The target was a NifU-family FeS assembly protein of the SUF system, from Sediminispirochaeta.

Target sequence: MSTIEREVDREIIYDHYTRPRHFGALGPDAVMLENPSCGDTVRLSIRGGISSDGSEPLEFRFEGKGCSISQSSTSMMVELLSGKSRGEAIRIAERVLSVFRGERDPHVLEDLGDISALAGIARLPVRVKCAALAWQGALKLLRQQERAYSEVDR

Starting binder: SKRKRRNREIARTVFEKFGISEELLQKFYKYMDENEEPSEEELEEFFKGEDLSFVQDIWILTYANQ

The two are predicted to dock like this:
């Protein structure tokens, strides 16, 4: 809980901020996400995850402009959710957002890799919105795709 | 100290990403020498007039959770 522990957390944020994962090379279906509170923007591309048995893995990519919190949170998300099934990605995003909303203990993020580095800022409303931006957008898009798939499969 | 050196490295990176002047960076280095654990509000006052996102990045990556 000392300065060393805080440096490890901020080092993870800094790493994702300066070396974003899955950055660029967006497809034609990229979606713009904006946070009017801080002016953050994220373009998000989600591919895959279409098969009915859920076996096709997702691929996330992003581009963005904004504060270190929104950019690092997005980087952590695209890294964590790529390779997951649609259902897994939805469940993970719901858990992350529940912590950001103060509905669950930050401790429950410890098994989700680097996103736990943002648990310390979940109580700051303006920064919570920055951290949540990409996760909210991804969840919405994944749920829309799930419904469209079910309608077609009928 | 090791921590001060790291915080200076981080500050330079954030300044460069936001295009903030070298002159202000040197003033901030002096401020850091004189202020061991500034609050977020104290940093906002020091950087009065700068982009809020820039100030928040400095705070988060250097002094937050102290």

Nobody measured binding here: every structure and outcome came from a prediction model.

We began with Q56V, L61W and T62V, all in the binder's fourth helix. Gln56 had rested on target Arg127, and Leu61 on target Ile13, Tyr14, Tyr17 and Ser68. The backbones of binder Leu61 and Thr62 had hydrogen-bonded to target Arg10. Against the parent sequence, meaning the best design so far, this candidate lost heavily on predicted affinity. The model could not place it reliably. Tryptophan may have been too bulky for the leucine's niche, but the changes were not tested separately.

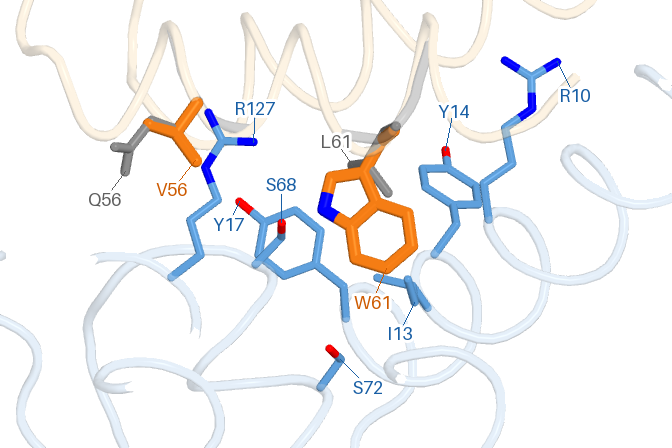
L61W and Q56V laid onto the parent's pose near target Tyr14, Tyr17 and Arg127, with old side chains gray, new ones orange and target residues blue. Throughout, dashed lines are the polar contacts of just the one model drawn; the text follows the consensus of the predictions, so the two can differ.

Next came I10T, in the first helix, where the binder's isoleucine had packed against target Arg10 and Tyr14. Swapping in threonine left a much weaker predicted binder, with no dependable pose. A smaller, more polar side chain probably covered the tyrosine ring poorly.

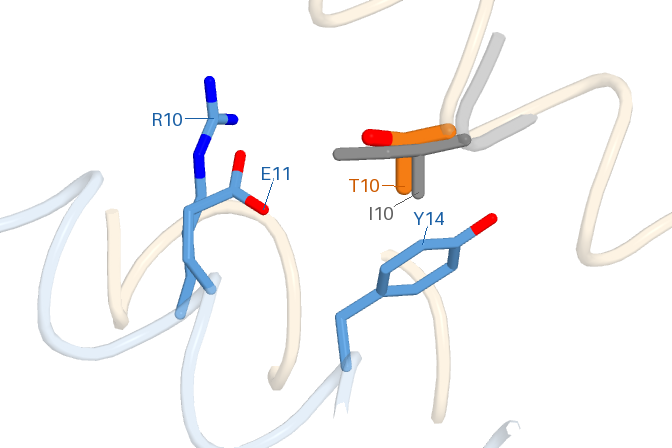
I10T laid onto the parent's pose beside target Arg10, Glu11 and Tyr14.

The next candidate combined R6H, A64D and Q66S. Binder Arg6 had formed a salt bridge with target Glu11 and leaned on Tyr14, while Ala64 and Gln66, in the binder's tail, had no lasting contacts. These changes were expected to weaken binding, and the pose became uncertain. Histidine, shorter and mostly neutral, may have failed to keep the salt bridge, though the tail changes could also have mattered.

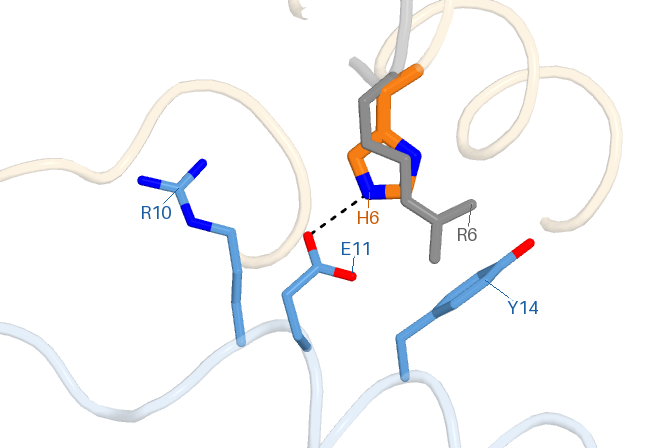
R6H beside target Arg10, Glu11 and Tyr14.

With I60F, we returned to the fourth helix, where binder Ile60 had sat against target Ile69 and Arg127. This candidate roughly tied with the parent sequence on predicted affinity and was not kept. The ring reached target Val8, Arg10, Ile13, Ile69 and Leu124, and its backbone hydrogen-bonded to Arg10. However, binder Asn7 lost its hydrogen bond to that arginine, and binder Leu61 came off target Tyr14. Gains and losses apparently cancelled.

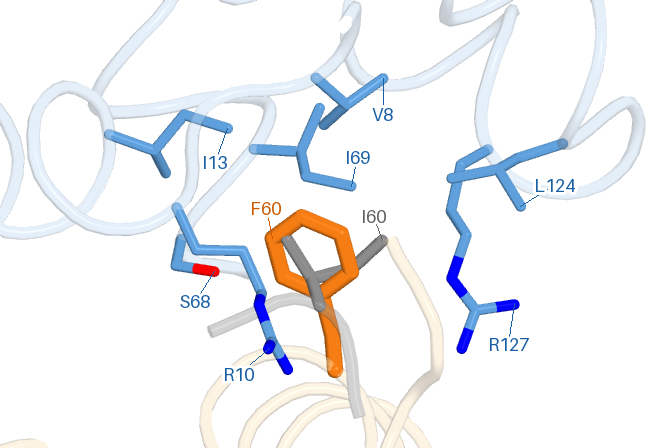
I60F among target Val8, Arg10, Ile13, Ile69 and Leu124.

R3H altered an arginine near the binder's start that had only grazed target Arg10. The swap left an about equally good binder in the model, so the parent sequence stayed. Histidine made the same glancing contact, suggesting that little depended on it.

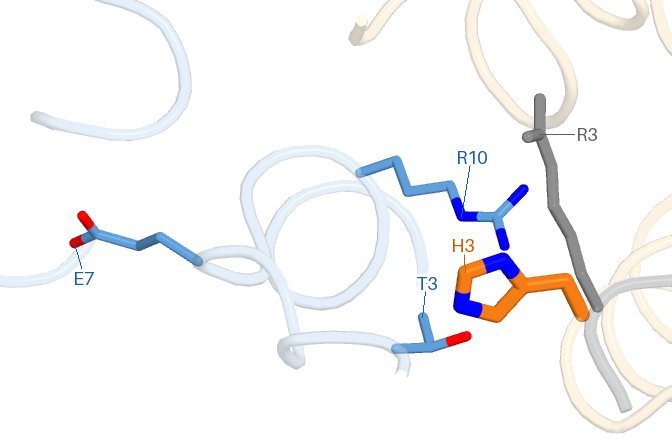
R3H near target Thr3, Glu7 and Arg10.

R6N, on its own, replaced the binder arginine that paired with target Glu11 and lay on Tyr14. It was expected to weaken binding. Asparagine found no regular partner, probably because it lacked both the reach and the charge, which also fitted the earlier histidine result.

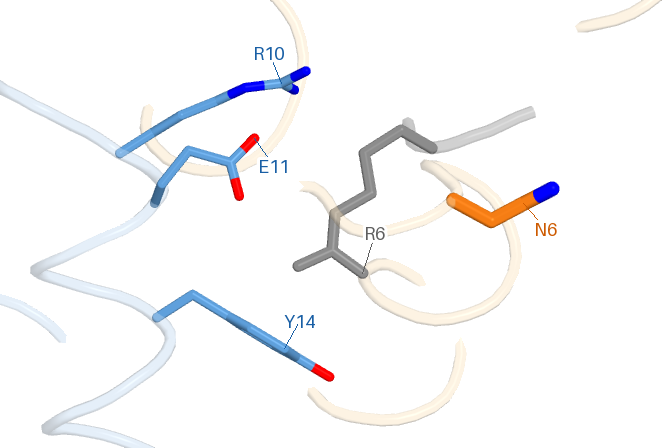
R6N beside target Arg10, Glu11 and Tyr14.

We then saw F18R together with I60F. Binder Phe18, in the first helix, had just brushed target Tyr17, and Ile60 had packed on target Ile69 and Arg127. This candidate won on predicted affinity and became the parent sequence. The pose shifted, with Arg18 skimming target Tyr17, Gly66 and Cys67, and Phe60 lying against target Val8, Arg10, Ile13 and Ile69.

Binder Asp57 gave up a hydrogen bond to target Tyr17 and took over the salt bridge to target Arg127 from binder Glu40. Binder Lys17 gained a hydrogen bond to the backbone of target Tyr17, while binder Asn7 lost its bond to target Arg10. Since I60F alone had tied, Arg18 seemed to tip the balance, perhaps by favoring the new pose together with Phe60.

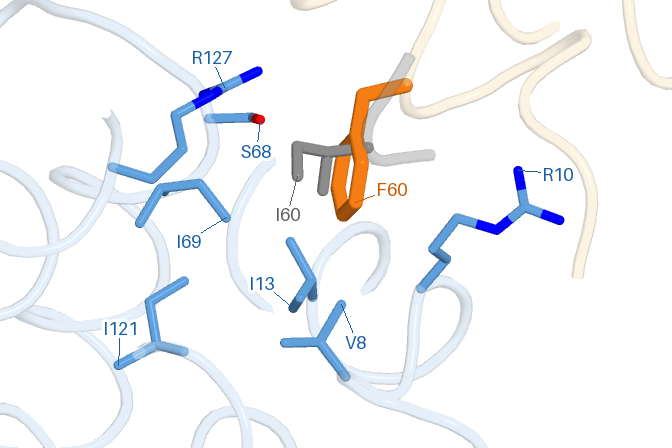
I60F in this candidate, among target Val8, Arg10, Ile13 and Ile69.

E50V changed a binder loop residue with no sustained contact with the target. Swapping in valine left a weaker predicted binder. Valine made no contact either, and elsewhere binder Lys17 and Asn65 actually gained contacts, so the interface did not explain the loss.

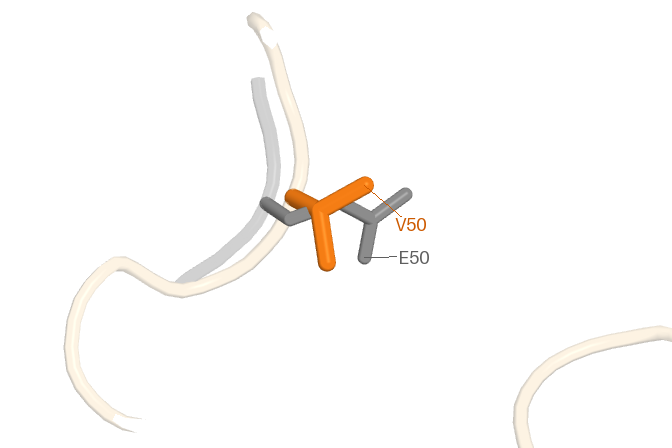
E50V, with no target residue close enough to be drawn.

The following candidate paired E9L with D57A. Binder Glu9 had scarcely met target Tyr14. Asp57, in the fourth helix, had packed on target Cys67 and Ser68, hydrogen-bonded to the serine's side chain and backbone, and formed the salt bridge with Arg127. The pair was expected to weaken binding severely, and no reliable pose emerged. Losing the carboxylate was the likelier cause, although this candidate did not isolate it.

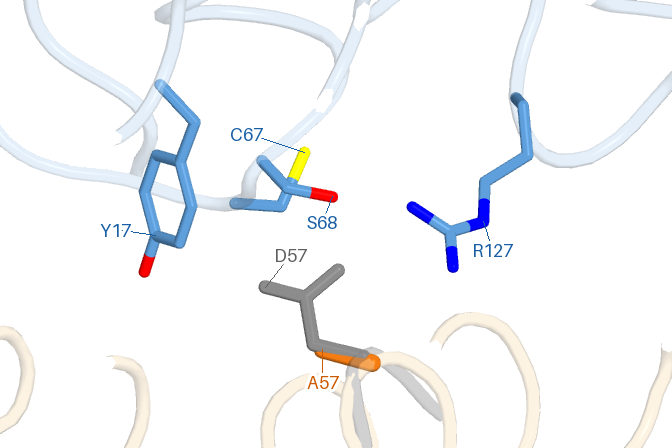
D57A laid onto the parent's pose near target Cys67, Ser68 and Arg127.

R6M and D57H came next. In this parent, binder Arg6 only brushed target Tyr14, while Asp57 held target Ser68 and Arg127. The candidate lost badly on predicted affinity and could not be placed with confidence. Histidine can form hydrogen bonds but offers arginine no negative charge, which may have mattered alongside the loss of Arg6.

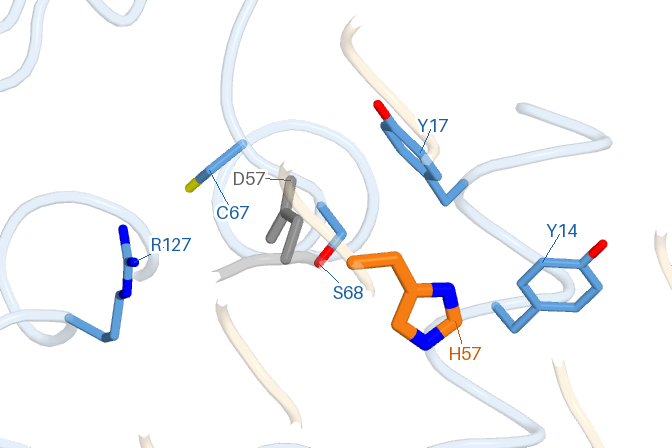
D57H near target Cys67, Ser68 and Arg127.

Another candidate carried V14F, D57T and A64Y. Binder Val14 had lightly touched target Tyr17, Asp57 had linked target Ser68 and Arg127, and the backbone of Ala64 had hydrogen-bonded to target Arg10. Swapping these in left a far weaker predicted binder with an unsettled pose. Threonine's hydroxyl was probably a poor substitute for a carboxylate, but the new rings could also have crowded the interface.

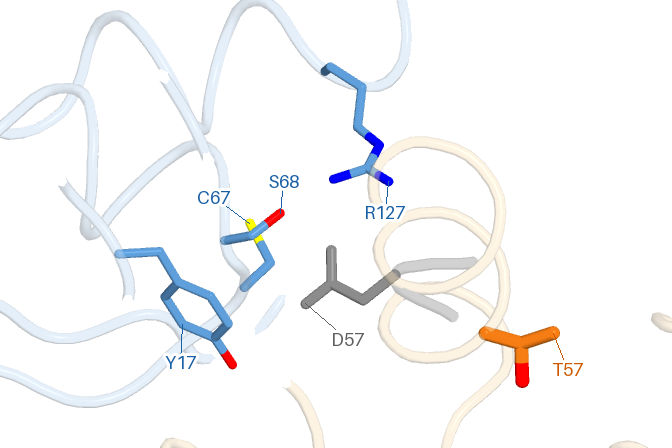
D57T laid onto the parent's pose near target Cys67, Ser68 and Arg127.

I10W, D57V and L61D then arrived together. Binder Ile10 and Leu61 had both rested on target Tyr14, with Leu61 also on Tyr17, and Asp57 had engaged target Ser68 and Arg127. The set was expected to weaken binding greatly, and it gave no trustworthy pose. Any change could have been responsible: it added bulk at 10, removed charge at 57 and put charge into a hydrophobic contact at 61.

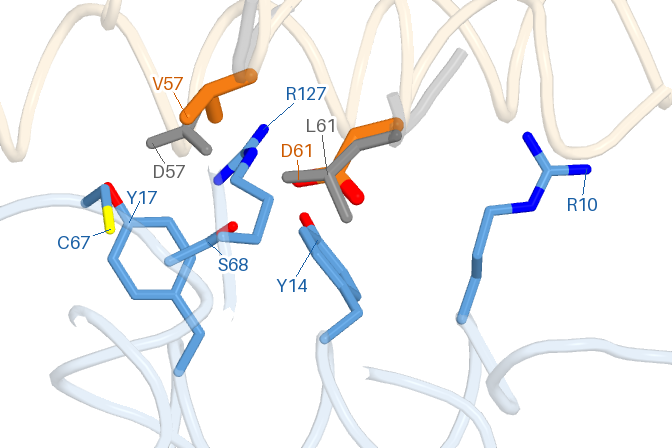
D57V and L61D laid onto the parent's pose near target Tyr14, Tyr17, Ser68 and Arg127.

W59F changed a fourth-helix binder residue that had no persistent target contact. It roughly tied with the parent sequence on predicted affinity and was not adopted. Phenylalanine also stayed clear of the target, so either ring apparently served here.

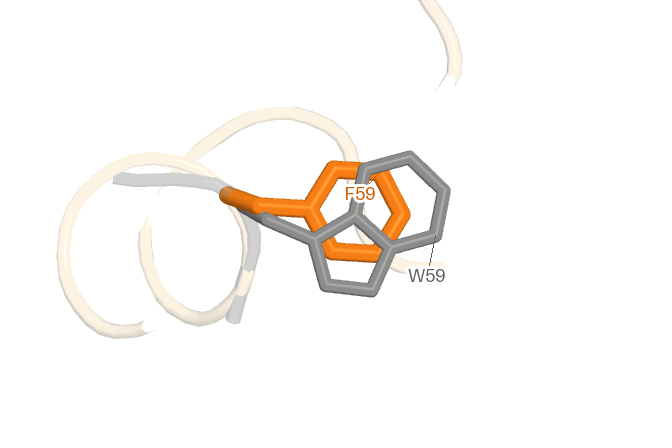
W59F, with no target residue close enough to be drawn.

Next were R18D and A64G. Binder Arg18 had skimmed target Tyr17, Gly66 and Cys67, and the backbone of Ala64 had bonded to target Arg10. The swap left a weaker predicted binder. Gly64 kept the backbone bond, but Asp18 lost touch with the target, and binder Lys17 lost its hydrogen bond to target Tyr17. That pointed tentatively to the short, acidic residue at 18.

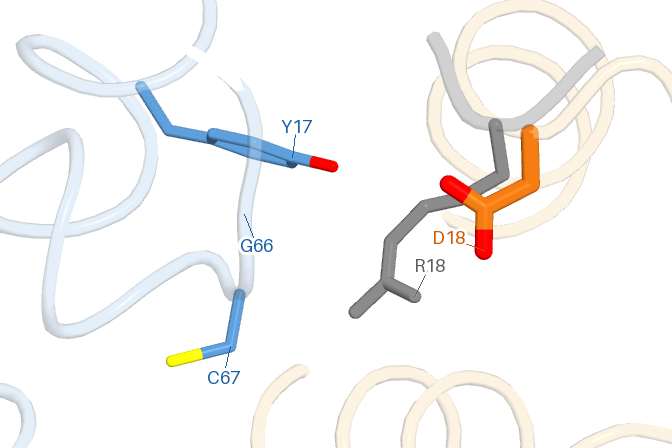
R18D near target Tyr17, Gly66 and Cys67.

D57Y, by itself, replaced the binder aspartate held between target Ser68 and Arg127. It was expected to weaken binding sharply, and the model found no convincing pose. This isolated position 57, where a large neutral ring presumably could not reproduce the compact, charged network.

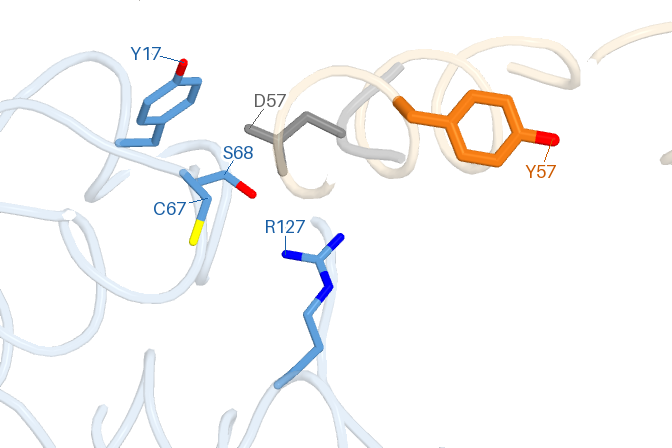
D57Y laid onto the parent's pose near target Cys67, Ser68 and Arg127.

We then had Q56L, F60L and T62V in the fourth helix. Binder Gln56 and Thr62 had only grazed target Arg127 and Arg10, respectively, while Phe60 had packed on target Val8, Arg10, Ile13 and Ile69. This candidate won on predicted affinity and became the parent sequence. Leu56 packed on target Arg127, the backbone of Val62 hydrogen-bonded to target Arg10, and binder Trp59 met target Ile4. Leu60 touched its neighbors only lightly. Leucine at 56 may have suited the arginine's hydrocarbon stem, but no single change could be credited.

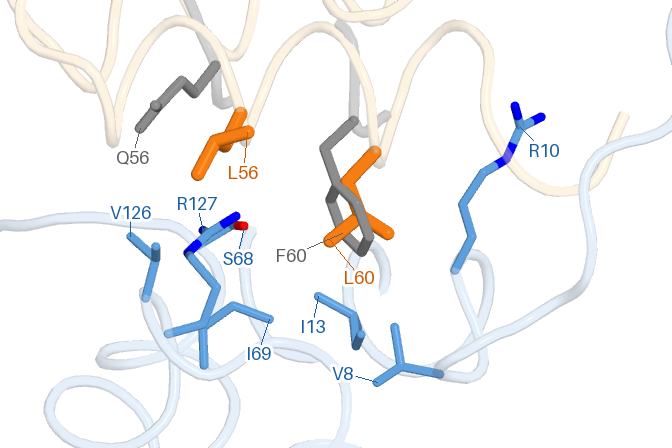
F60L and Q56L near target Val8, Arg10, Ile13, Ile69 and Arg127.

A64G now came alone, at a binder tail residue that had brushed target Ile4 and Arg10. Swapping in glycine left a stronger predicted binder, and it was carried forward. Gly64 itself hardly touched target Arg10, and binder Trp59 left target Ile4. But binder Leu60 settled onto target Arg10, and binder Gln66 packed on target Glu7 and hydrogen-bonded to the backbone of Val8. Glycine's flexibility probably let the tail lie along the target. In hindsight, this made R18D the likelier cause of the earlier loss, although the parents differed.

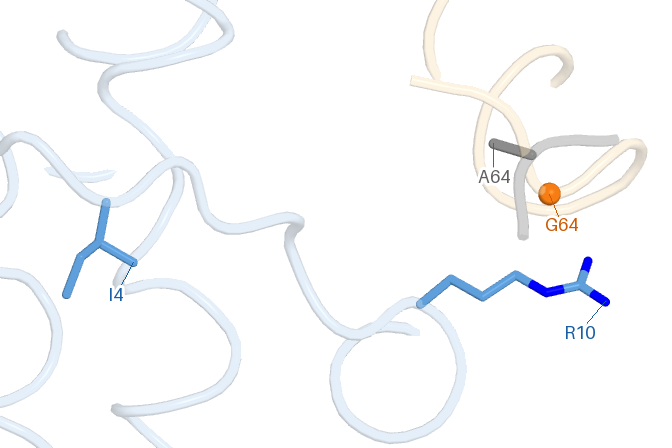
A64G near target Ile4 and Arg10.

Another candidate combined R8K, L56Q and V62L. Binder Arg8 had no regular target contact, Leu56 had packed on target Arg127, and Val62 had grazed target Arg10. These changes were expected to weaken binding substantially. The new residues kept much the same contacts, but binder Leu60 moved from target Val8 and Arg10 toward Ile69, and binder Gln66 left target Glu7. Binder Arg3 also came close to the like-charged target Arg10. That rearrangement may have caused the loss, though which change drove it was unclear.

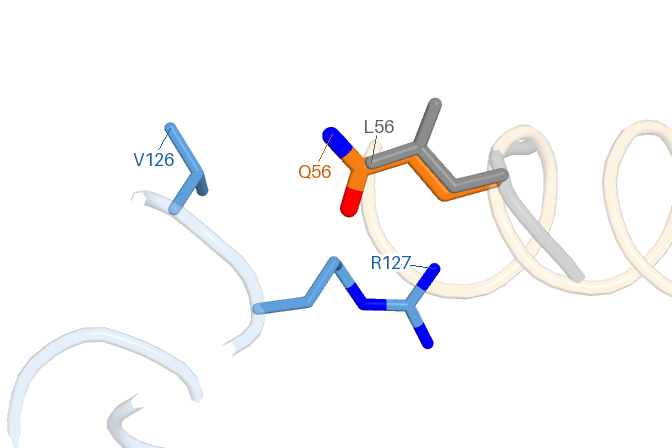
L56Q beside target Val126 and Arg127.

D57K reversed the charge of the binder residue that hydrogen-bonded to target Ser68 and paired with Arg127. Against the parent sequence, it lost heavily on predicted affinity, with no reliable pose. Lysine presumably repelled the arginine and, like every other replacement tried here, lacked the carboxylate.

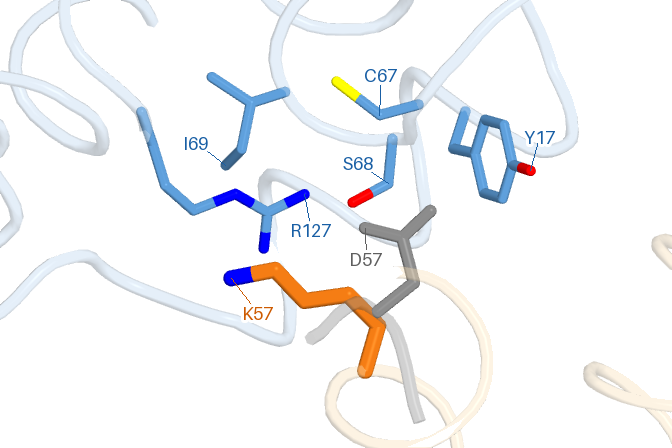
D57K laid onto the parent's pose near target Cys67, Ser68 and Arg127.

The best design overall was therefore the candidate that added A64G alone. Relative to the start, it carried F18R, Q56L, I60L, T62V and A64G, and it was predicted to bind far better, with a confidently modelled interface.

Final binder: SKRKRRNREIARTVFEKRGISEELLQKFYKYMDENEEPSEEELEEFFKGEDLSFVLDIWLLVYGNQ

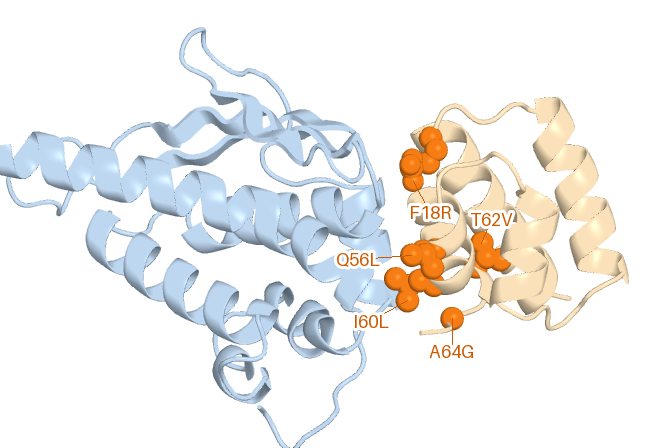
The final complex, with the target pale blue, the binder pale orange and side chains that differ from the start as orange spheres.

So what did this target want? Above all, the predictions favored aspartate at binder position 57, holding target Ser68 and Arg127. Around it they favored moderately sized hydrophobic residues: Ile10 on target Tyr14, Leu61 on target Tyr14 and Tyr17, Leu60 on target Val8 and Arg10, and Leu56 on target Arg127. The last two, like Val62, were supported only as a group. In the first helix, they favored long basic side chains, with Arg6 pairing with target Glu11 and Arg18 lying on target Gly66, while binder Thr13 and Lys17 hydrogen-bonded to the target's tyrosines. In the tail, they favored Gly64, which apparently let binder Gln66 reach target Glu7 and Val8.

The predictions argued against replacing binder Asp57, shortening Arg6, or putting a small polar residue at 10. Less certainly, they disfavored a bulky or charged residue at 61 and an acidic one at 18. Binder positions 3 and 59 tolerated the swaps tried, but valine at 50 did not fare as well, even though it lay away from the target.